Student: The target is a DUF3828 domain-containing protein from Sphingobacterium.

Target sequence: MRTLLFFLSLTILSCQQTPKSSFNLVSSSSLDSTLIKENTPVSAIDTNRAKEWLRNTIIQFFDGNNTDMQSITTSEYYEFKMDAMNVDLDVEGSLTEVAFKKKWKDKFNLQLHPTQVGFLISGQDWGNIQVAEMITKNVDAEKQTITFKTLIRDEEFNVEYDRDIVLIEQDGQYLIKDVLEYD

Starting minibinder: SLRARLAEVRDLLDELERLIRAKFPTDDTEEGRMFRKTLRKFRDAHDDLLAMFEAAVAAGPSPDADQALRIVRRGLTDLANYVKYQITKIQ

Here is the predicted structure of the unmutated complex.
């Protein structure tokens, strides 16, 4: 008896590499601190850099150029998502659904994180993954987090995945801190 | 290429096996037995993905072969992360 369907029904994840892109923006941020005086030019620059990092990170994951989750996620989200994927699978360290909920209920919104569903998209396969929409939903300078409303679209199969993706910035690098799944 | 990814995941499985053998040289602990059971499940999954890949290549281009190759791509992506997670936990 083969276990392939078992793993394939859970299979949607992988990645490890934190790309370091520290480009100075070409020109100084130019415009228009008059709208929001003190911090907006810096926040806008950081937001654009974070947006490009996330777009590239998603594309590289699905085109196979960087499929390692550990390198692009925080350790807490990495552990959480791996536990969610392993629920009831009888592998080393796997949790029952009851134990999983008890462990994580105070740290993640479990209603927005299905178990046995893969990273970023819930599809069993994919054709051509693109990022159709990415809108800054929230910036929290105290926590160094940015939340993007992100529409991931498979352009080959015409399937969309609606996500809120939370990034944290640590030492000039970005990591995925959370992926809220609305489908 | 998928053939390169198949080899890459085999190398990860070989590393996990080495770590399991080093930390649990006998079957006298439940933790060691669970790691060995997990490794067996992952090697079976890798064998299945390899067999599916070889069958799809032998069949030549078709919608069914293309779907099989996408399933292999998905499976190798996830299996690599499962194996890496176990490598992290055993160390």
């Amino acid at each position: 008896m083969r276990t392939l369907l078992f793993f394939l029904s859970l299979t949607i994840l992988s990645c490890q590499q934190t790309p370091k892109s520290s480009f100075n923006l070409v020109s100084s941020s130019s415009l228009d601190s008059t709208l929001i005086k003190e911090n907006t030019p810096v926040s806008a620059i950081d937001t654009n850099r974070a947006k490009e990092w996330l777009r590239n990170t998603i594309i590289q994951f699905f085109d196979g150029n960087n499929t390692d989750m550990q390198s692009i996620t925080t350790s807490e989200y990495y552990e959480f998502k791996m536990d969610a994927m392993n629920v009831d699978l009888d592998v080393e360290g796997s949790l029952t659904e009851v134990a999983f909920k008890k462990k994580w209920k105070d740290k993640f919104n479990l209603q927005l994180h299905p178990t046995q569903v893969g990273f970023l998209i819930s599809g069993q396969d994919w054709g051509n993954i693109q990022v159709a929409e990415m809108i800054t939903k929230n910036v929290d300078a105290e926590k160094q987090t940015i939340t993007f409303k992100t529409l991931i679209r498979d352009e080959e199969f015409n399937v969309e995945y609606d996500r809120d993706i939370v990034l944290i910035e640590q030492d000039g690098q970005y990591l995925i801190k959370d992926v809220l799944e609305y489908d | 290429s998928l053939r390169a990814r198949l080899a890459e995941v085999r190398d990860l499985l070989d590393e996990l096996e080495r770590l399991i053998r080093a930390k649990f040289p006998t079957d006298d602990t439940e933790e060691g037995r669970m790691f060995r059971k997990t490794l067996r499940k992952f090697r079976d999954a890798h064998d299945d993905l390899l067999a599916m890949f070889e069958a799809a290549v032998a069949a030549g281009p078709s919608p069914d072969a293309d779907q099989a190759l996408r399933i292999v791509r998905r499976g190798l992506t996830d299996l690599a992360n499962y194996v890496k997670y176990q490598i992290t936990k055993i160390q």

Tutor: All structures and outcomes here are computed predictions, and none is confirmed by experiment.

Student: What does R70F do to the binder?

Tutor: It is predicted to diminish binding sharply. Arg70, on binder helix 3, forms a salt bridge with target Asp125 and rests against Phe157. Phenylalanine instead meets target Gly127 and Glu156, with no charge to pair with either acid, which probably explains the loss. Binder Thr88 also loses its hydrogen bond to target Gln70.

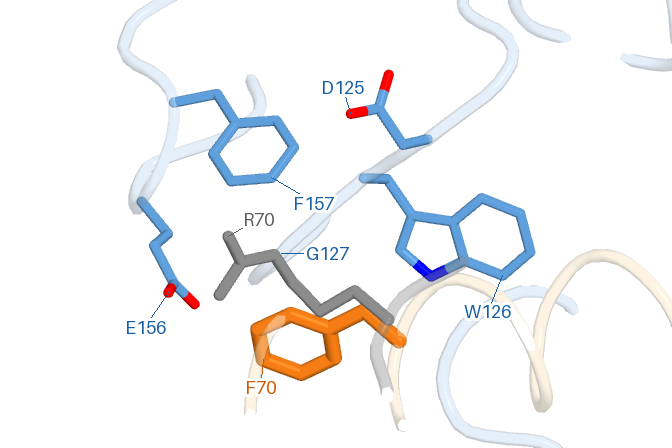
R70F near target Asp125, Glu156 and Phe157, with the old side chain gray, the new one orange and target residues blue. Only one of the repeated predictions is pictured each time, with dashes for its possible hydrogen bonds; only those that persist from model to model count as bonds in the text.

Student: And T38M, on helix 2?

Tutor: A large predicted loss. Thr38 sits against target Val91 and hydrogen-bonds to the Glu92 backbone. Methionine is longer and lacks the hydroxyl, but its placement is uncertain, so that explanation is tentative.

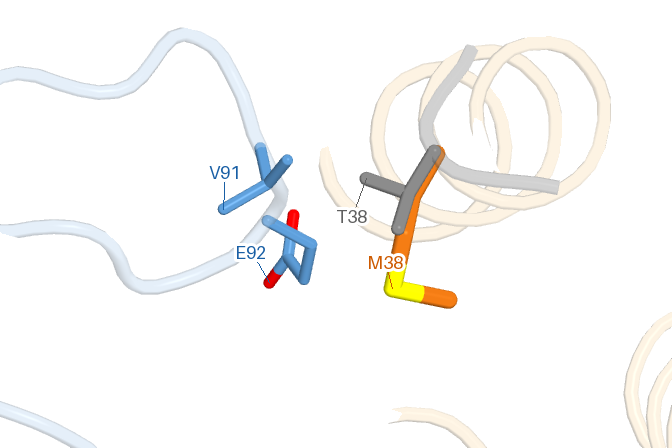
T38M beside target Val91 and Glu92.

Student: What about R5W, on helix 1?

Tutor: Predicted binding is essentially unchanged. Arg5 only grazes target Asp63 and Gly64. Tryptophan settles against target Thr67 as the binder shifts, to no evident advantage.

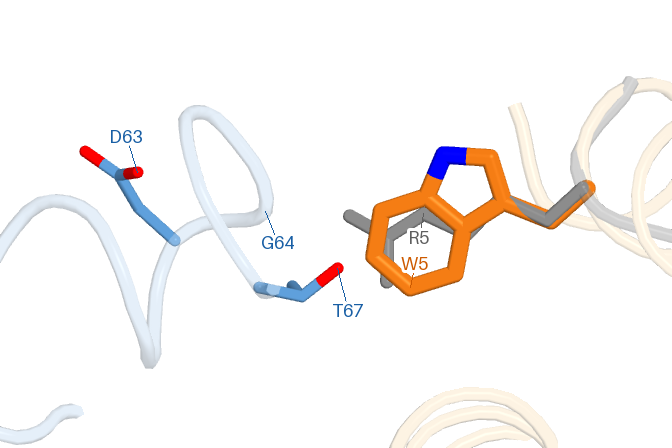
R5W with target Asp63, Gly64 and Thr67.

Student: How does Y85W fare?

Tutor: It is predicted to be neutral. Both rings reach from helix 3 to target Tyr78 and Met82. Tryptophan adds target Asn86, and binder Lys89 gains packing against target Glu92, but the starting design remains the current lead.

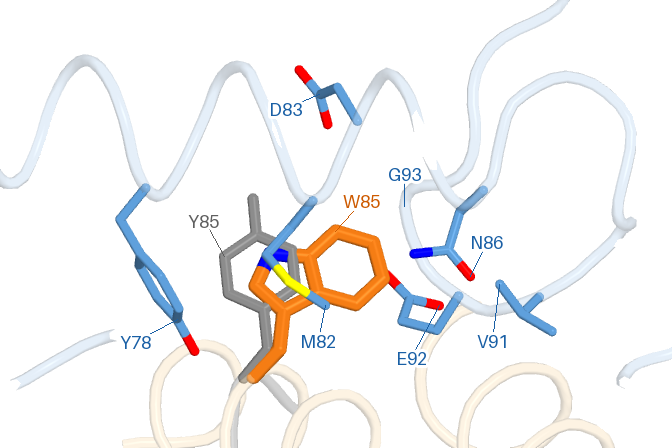
Y85W among target Tyr78, Met82 and Asn86.

Student: What happens with R5Q/D44K?

Tutor: The modelled interface improves, and this candidate becomes the current lead. Arg5 and helix 2's Asp44 make only glancing contacts, the latter with target Thr3, and neither replacement finds a steady partner. The binder repositions, but the contacts don't explain the gain, and neither substitution can be credited alone.

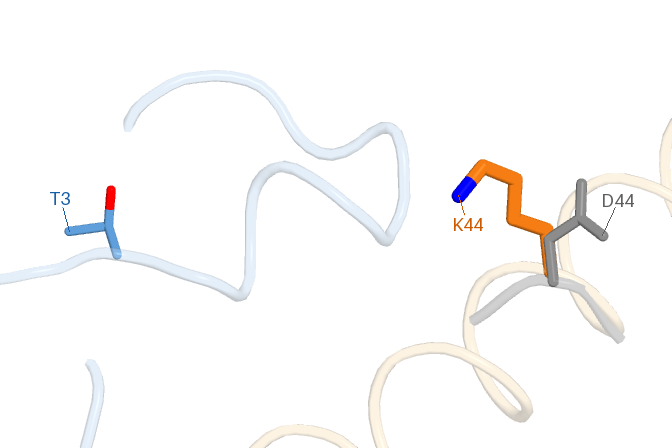
D44K near target Thr3.

Student: On that background, what does F35N/K41Y do?

Tutor: Predicted binding is reduced. On helix 2, residue 35 touches target Glu92 either way. Lys41, however, forms a salt bridge with target Asp90 and hydrogen-bonds to the backbones of Leu89 and Asp90. Tyrosine trades these for packing against target Thr3, Leu4, Phe7 and Val91. That looks a poor exchange, though F35N may contribute.

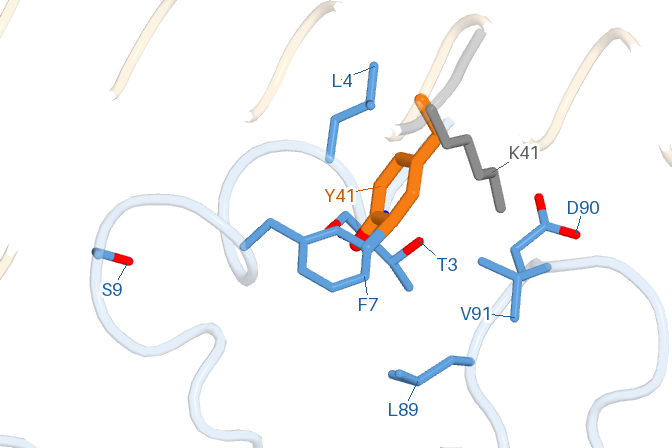
K41Y with target Thr3, Leu4, Phe7, Asp90 and Val91.

Student: And R73N/Q86M, both on helix 3?

Tutor: The modelled interface deteriorates badly. Arg73 lies against target Trp126 and hydrogen-bonds to its backbone, whereas the shorter asparagine hardly reaches it. Met86 touches target Glu92 but loses glutamine's hydrogen bond to that backbone. As the binder shifts, its Arg70 swaps target Asp125 for Glu156, and its Lys41 loses the bond to target Leu89.

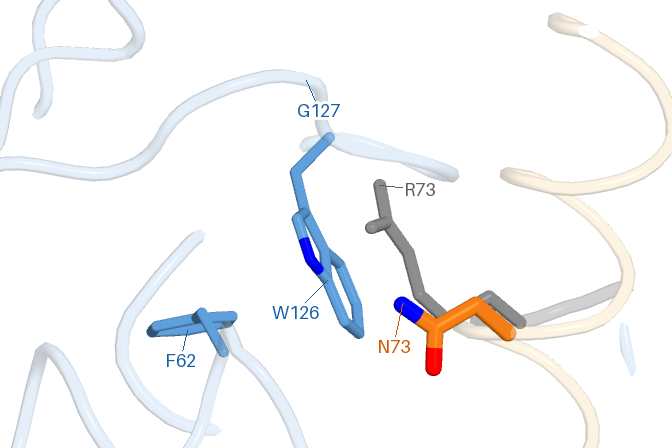
R73N near target Phe62 and Trp126.

Student: What comes of F35L/K41L?

Tutor: A predicted loss. Leu35 keeps the contact with target Glu92, but Leu41 merely brushes target Thr3, Asp90 and Val91. Losing lysine's charge and hydrogen bonds is the likelier cause, although the pair doesn't isolate it.

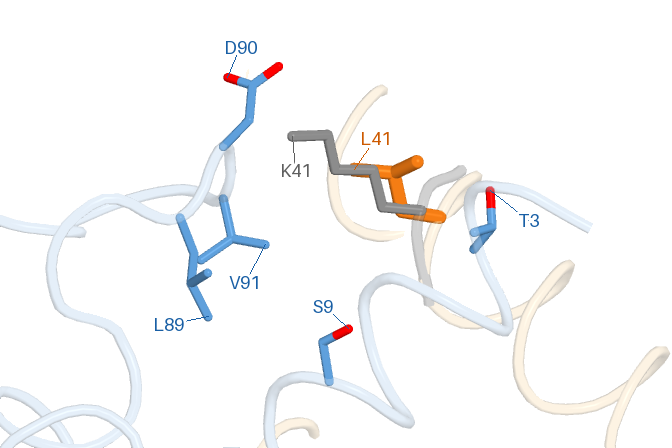
K41L with target Thr3, Asp90 and Val91.

Student: And K41E alone?

Tutor: It is predicted to be strongly deleterious. Glutamate loses the bonds to target Leu89 and Asp90 and just skims Phe7. This single substitution shows that position 41 matters, plausibly because the acidic loop attracts lysine and repels glutamate.

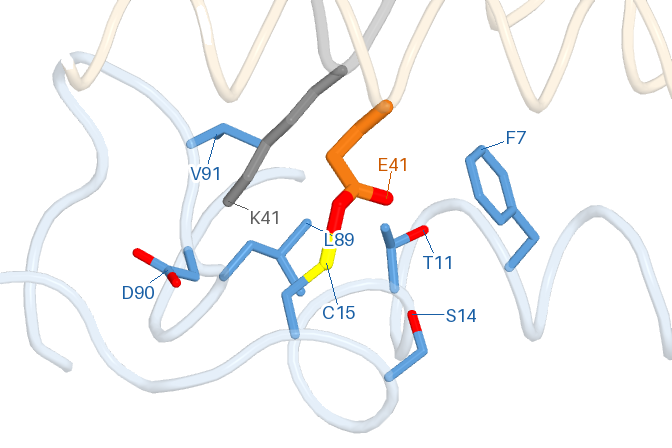
K41E with target Phe7, Leu89 and Asp90.

Student: What does R73M do?

Tutor: Predicted binding is greatly reduced. Methionine loses the hold on target Trp126, making only faint contact there and with Phe62, Asp63 and Gly64. Binder Arg70 and Lys41 change as they do with R73N/Q86M, suggesting that Arg73 helps position the whole binder.

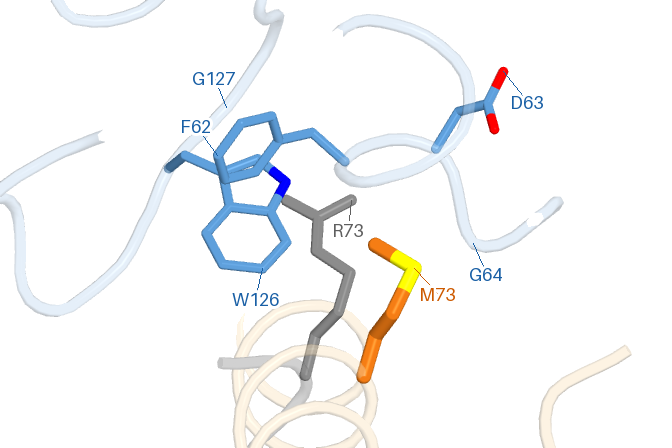
R73M near target Phe62, Asp63, Gly64 and Trp126.

Student: How about D48K/Y85W?

Tutor: The modelled interface deteriorates severely. On helix 2, neither Asp48 in the current lead nor Lys48 has a stable target partner. Trp85 keeps target Tyr78 and Met82 and exchanges Glu79 for Asn86, while binder Arg70 loses packing against target Asp125. Y85W alone is neutral in the starting design, which casts suspicion on D48K, but the background differs and the contacts offer no clear cause.

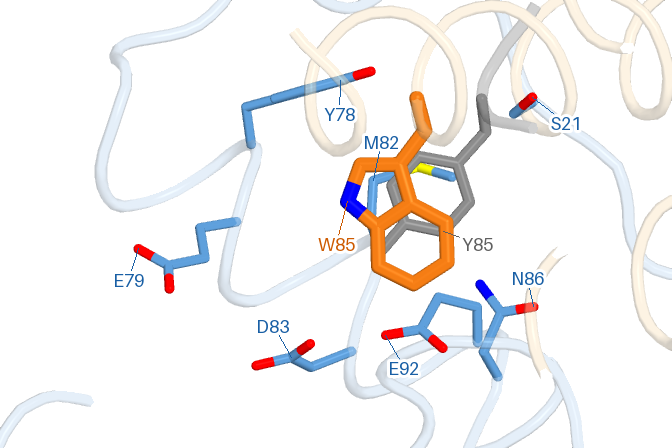
Y85W with target Tyr78, Glu79, Met82 and Asn86.

Student: What about F35M/T77Y?

Tutor: This candidate is predicted to diminish binding. Met35 still meets target Glu92. On helix 3, Tyr77 keeps threonine's contacts with target Phe61, Thr67 and Trp126 and adds hydrogen bonds to the backbones of Phe61, Phe62 and Gly64. The binder shifts, perhaps to accommodate the ring, but either substitution could be responsible. Extra bonds don't guarantee a better fit.

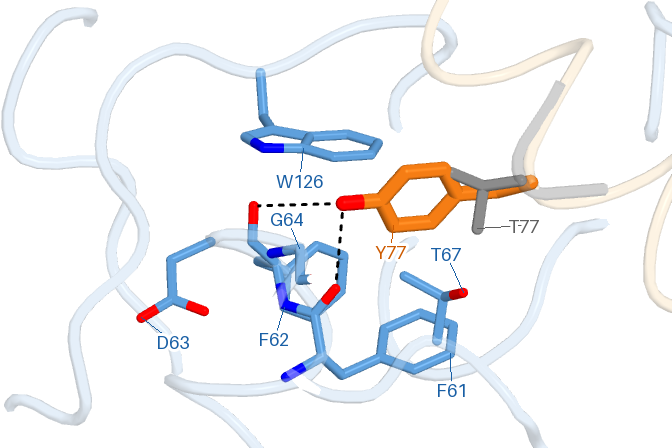
T77Y among target Phe61, Phe62, Gly64, Thr67 and Trp126.

Student: And M52A?

Tutor: Predicted binding is about the same. Neither methionine nor alanine at this helix 2 position engages the target consistently, so there seems little to lose.

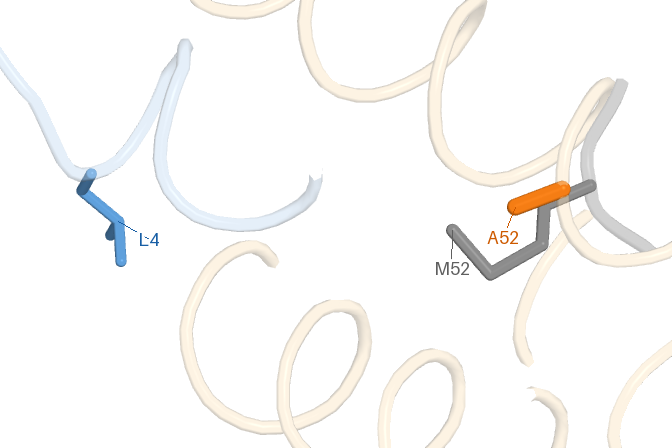
M52A with target Leu4.

Student: What does Y82L do?

Tutor: It is predicted to boost binding, and it joins R5Q/D44K in the current lead. Tyr82, on helix 3, contacts target Leu10, Met82, Met85 and Asn86. Leucine keeps only Met85, which binder Asp78 now also reaches. The smaller hydrophobic side chain may let the helix seat more comfortably.

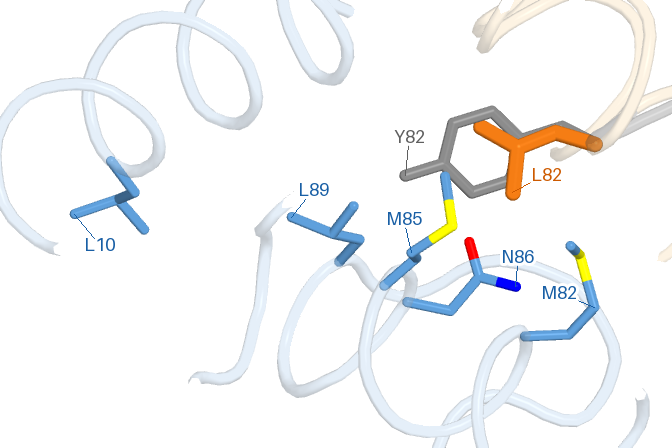
Y82L near target Leu10, Met82, Met85 and Asn86.

Student: And R74K/N81H, on the same helix?

Tutor: A large predicted loss. Arg74 hydrogen-bonds to the backbones of target Ile121 and Gly123; lysine stays against that loop but makes neither bond. His81 keeps asparagine's bond to the target Met69 backbone but loses the one to Thr67. Binder Thr77 also loses contact with target Phe61 and Thr67. Hydrogen-bond geometry appears to matter here, though the two effects can't be separated.

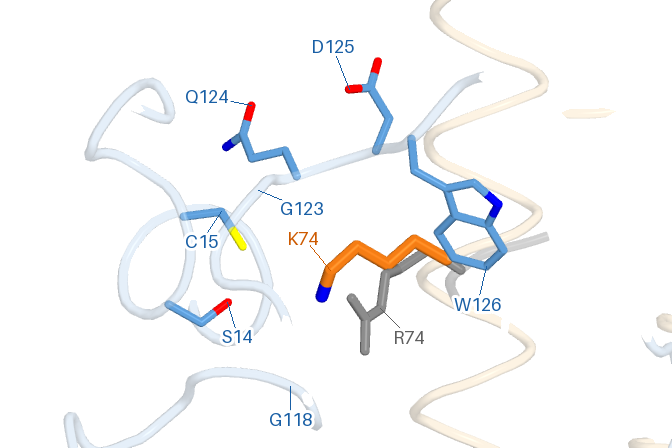
R74K beside target Gly123, Gln124, Asp125 and Trp126.

Student: Which design is best overall?

Tutor: The one carrying R5Q/D44K/Y82L, whose predicted binding is far better than the starting design's. Its interface is confidently modelled, and its Lys44 now rests against target Met1.

Final sequence: SLRAQLAEVRDLLDELERLIRAKFPTDDTEEGRMFRKTLRKFRKAHDDLLAMFEAAVAAGPSPDADQALRIVRRGLTDLANLVKYQITKIQ

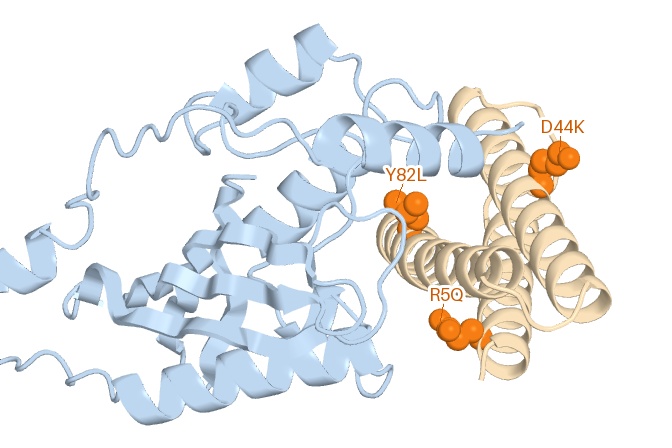
The final complex, with the target pale blue, the binder pale orange and the R5Q/D44K/Y82L side chains as orange spheres.

Student: So what does this target want from a binder?

Tutor: The predictions favor positive charges facing its acidic loops and side chains that hydrogen-bond to its backbone. On helix 2, that means Lys41 at target Asp90 and small, polar Thr38 at target Glu92. On helix 3, it means Arg70 at target Asp125 and Arg73 at target Trp126. Binder Arg74, Thr77, Asn81 and Gln86 also look worth keeping, though that evidence comes from paired substitutions.

Leucine is favored over tyrosine at binder position 82, against target Met85, and binder Gln5 and Lys44 are favored as a pair. Position 52 tolerates alanine, and position 85 accepts tyrosine or tryptophan, at least in the starting design. The predictions argue against reversing the charge at 41, combining D48K with Y85W, or trading the polar anchors for hydrophobic side chains.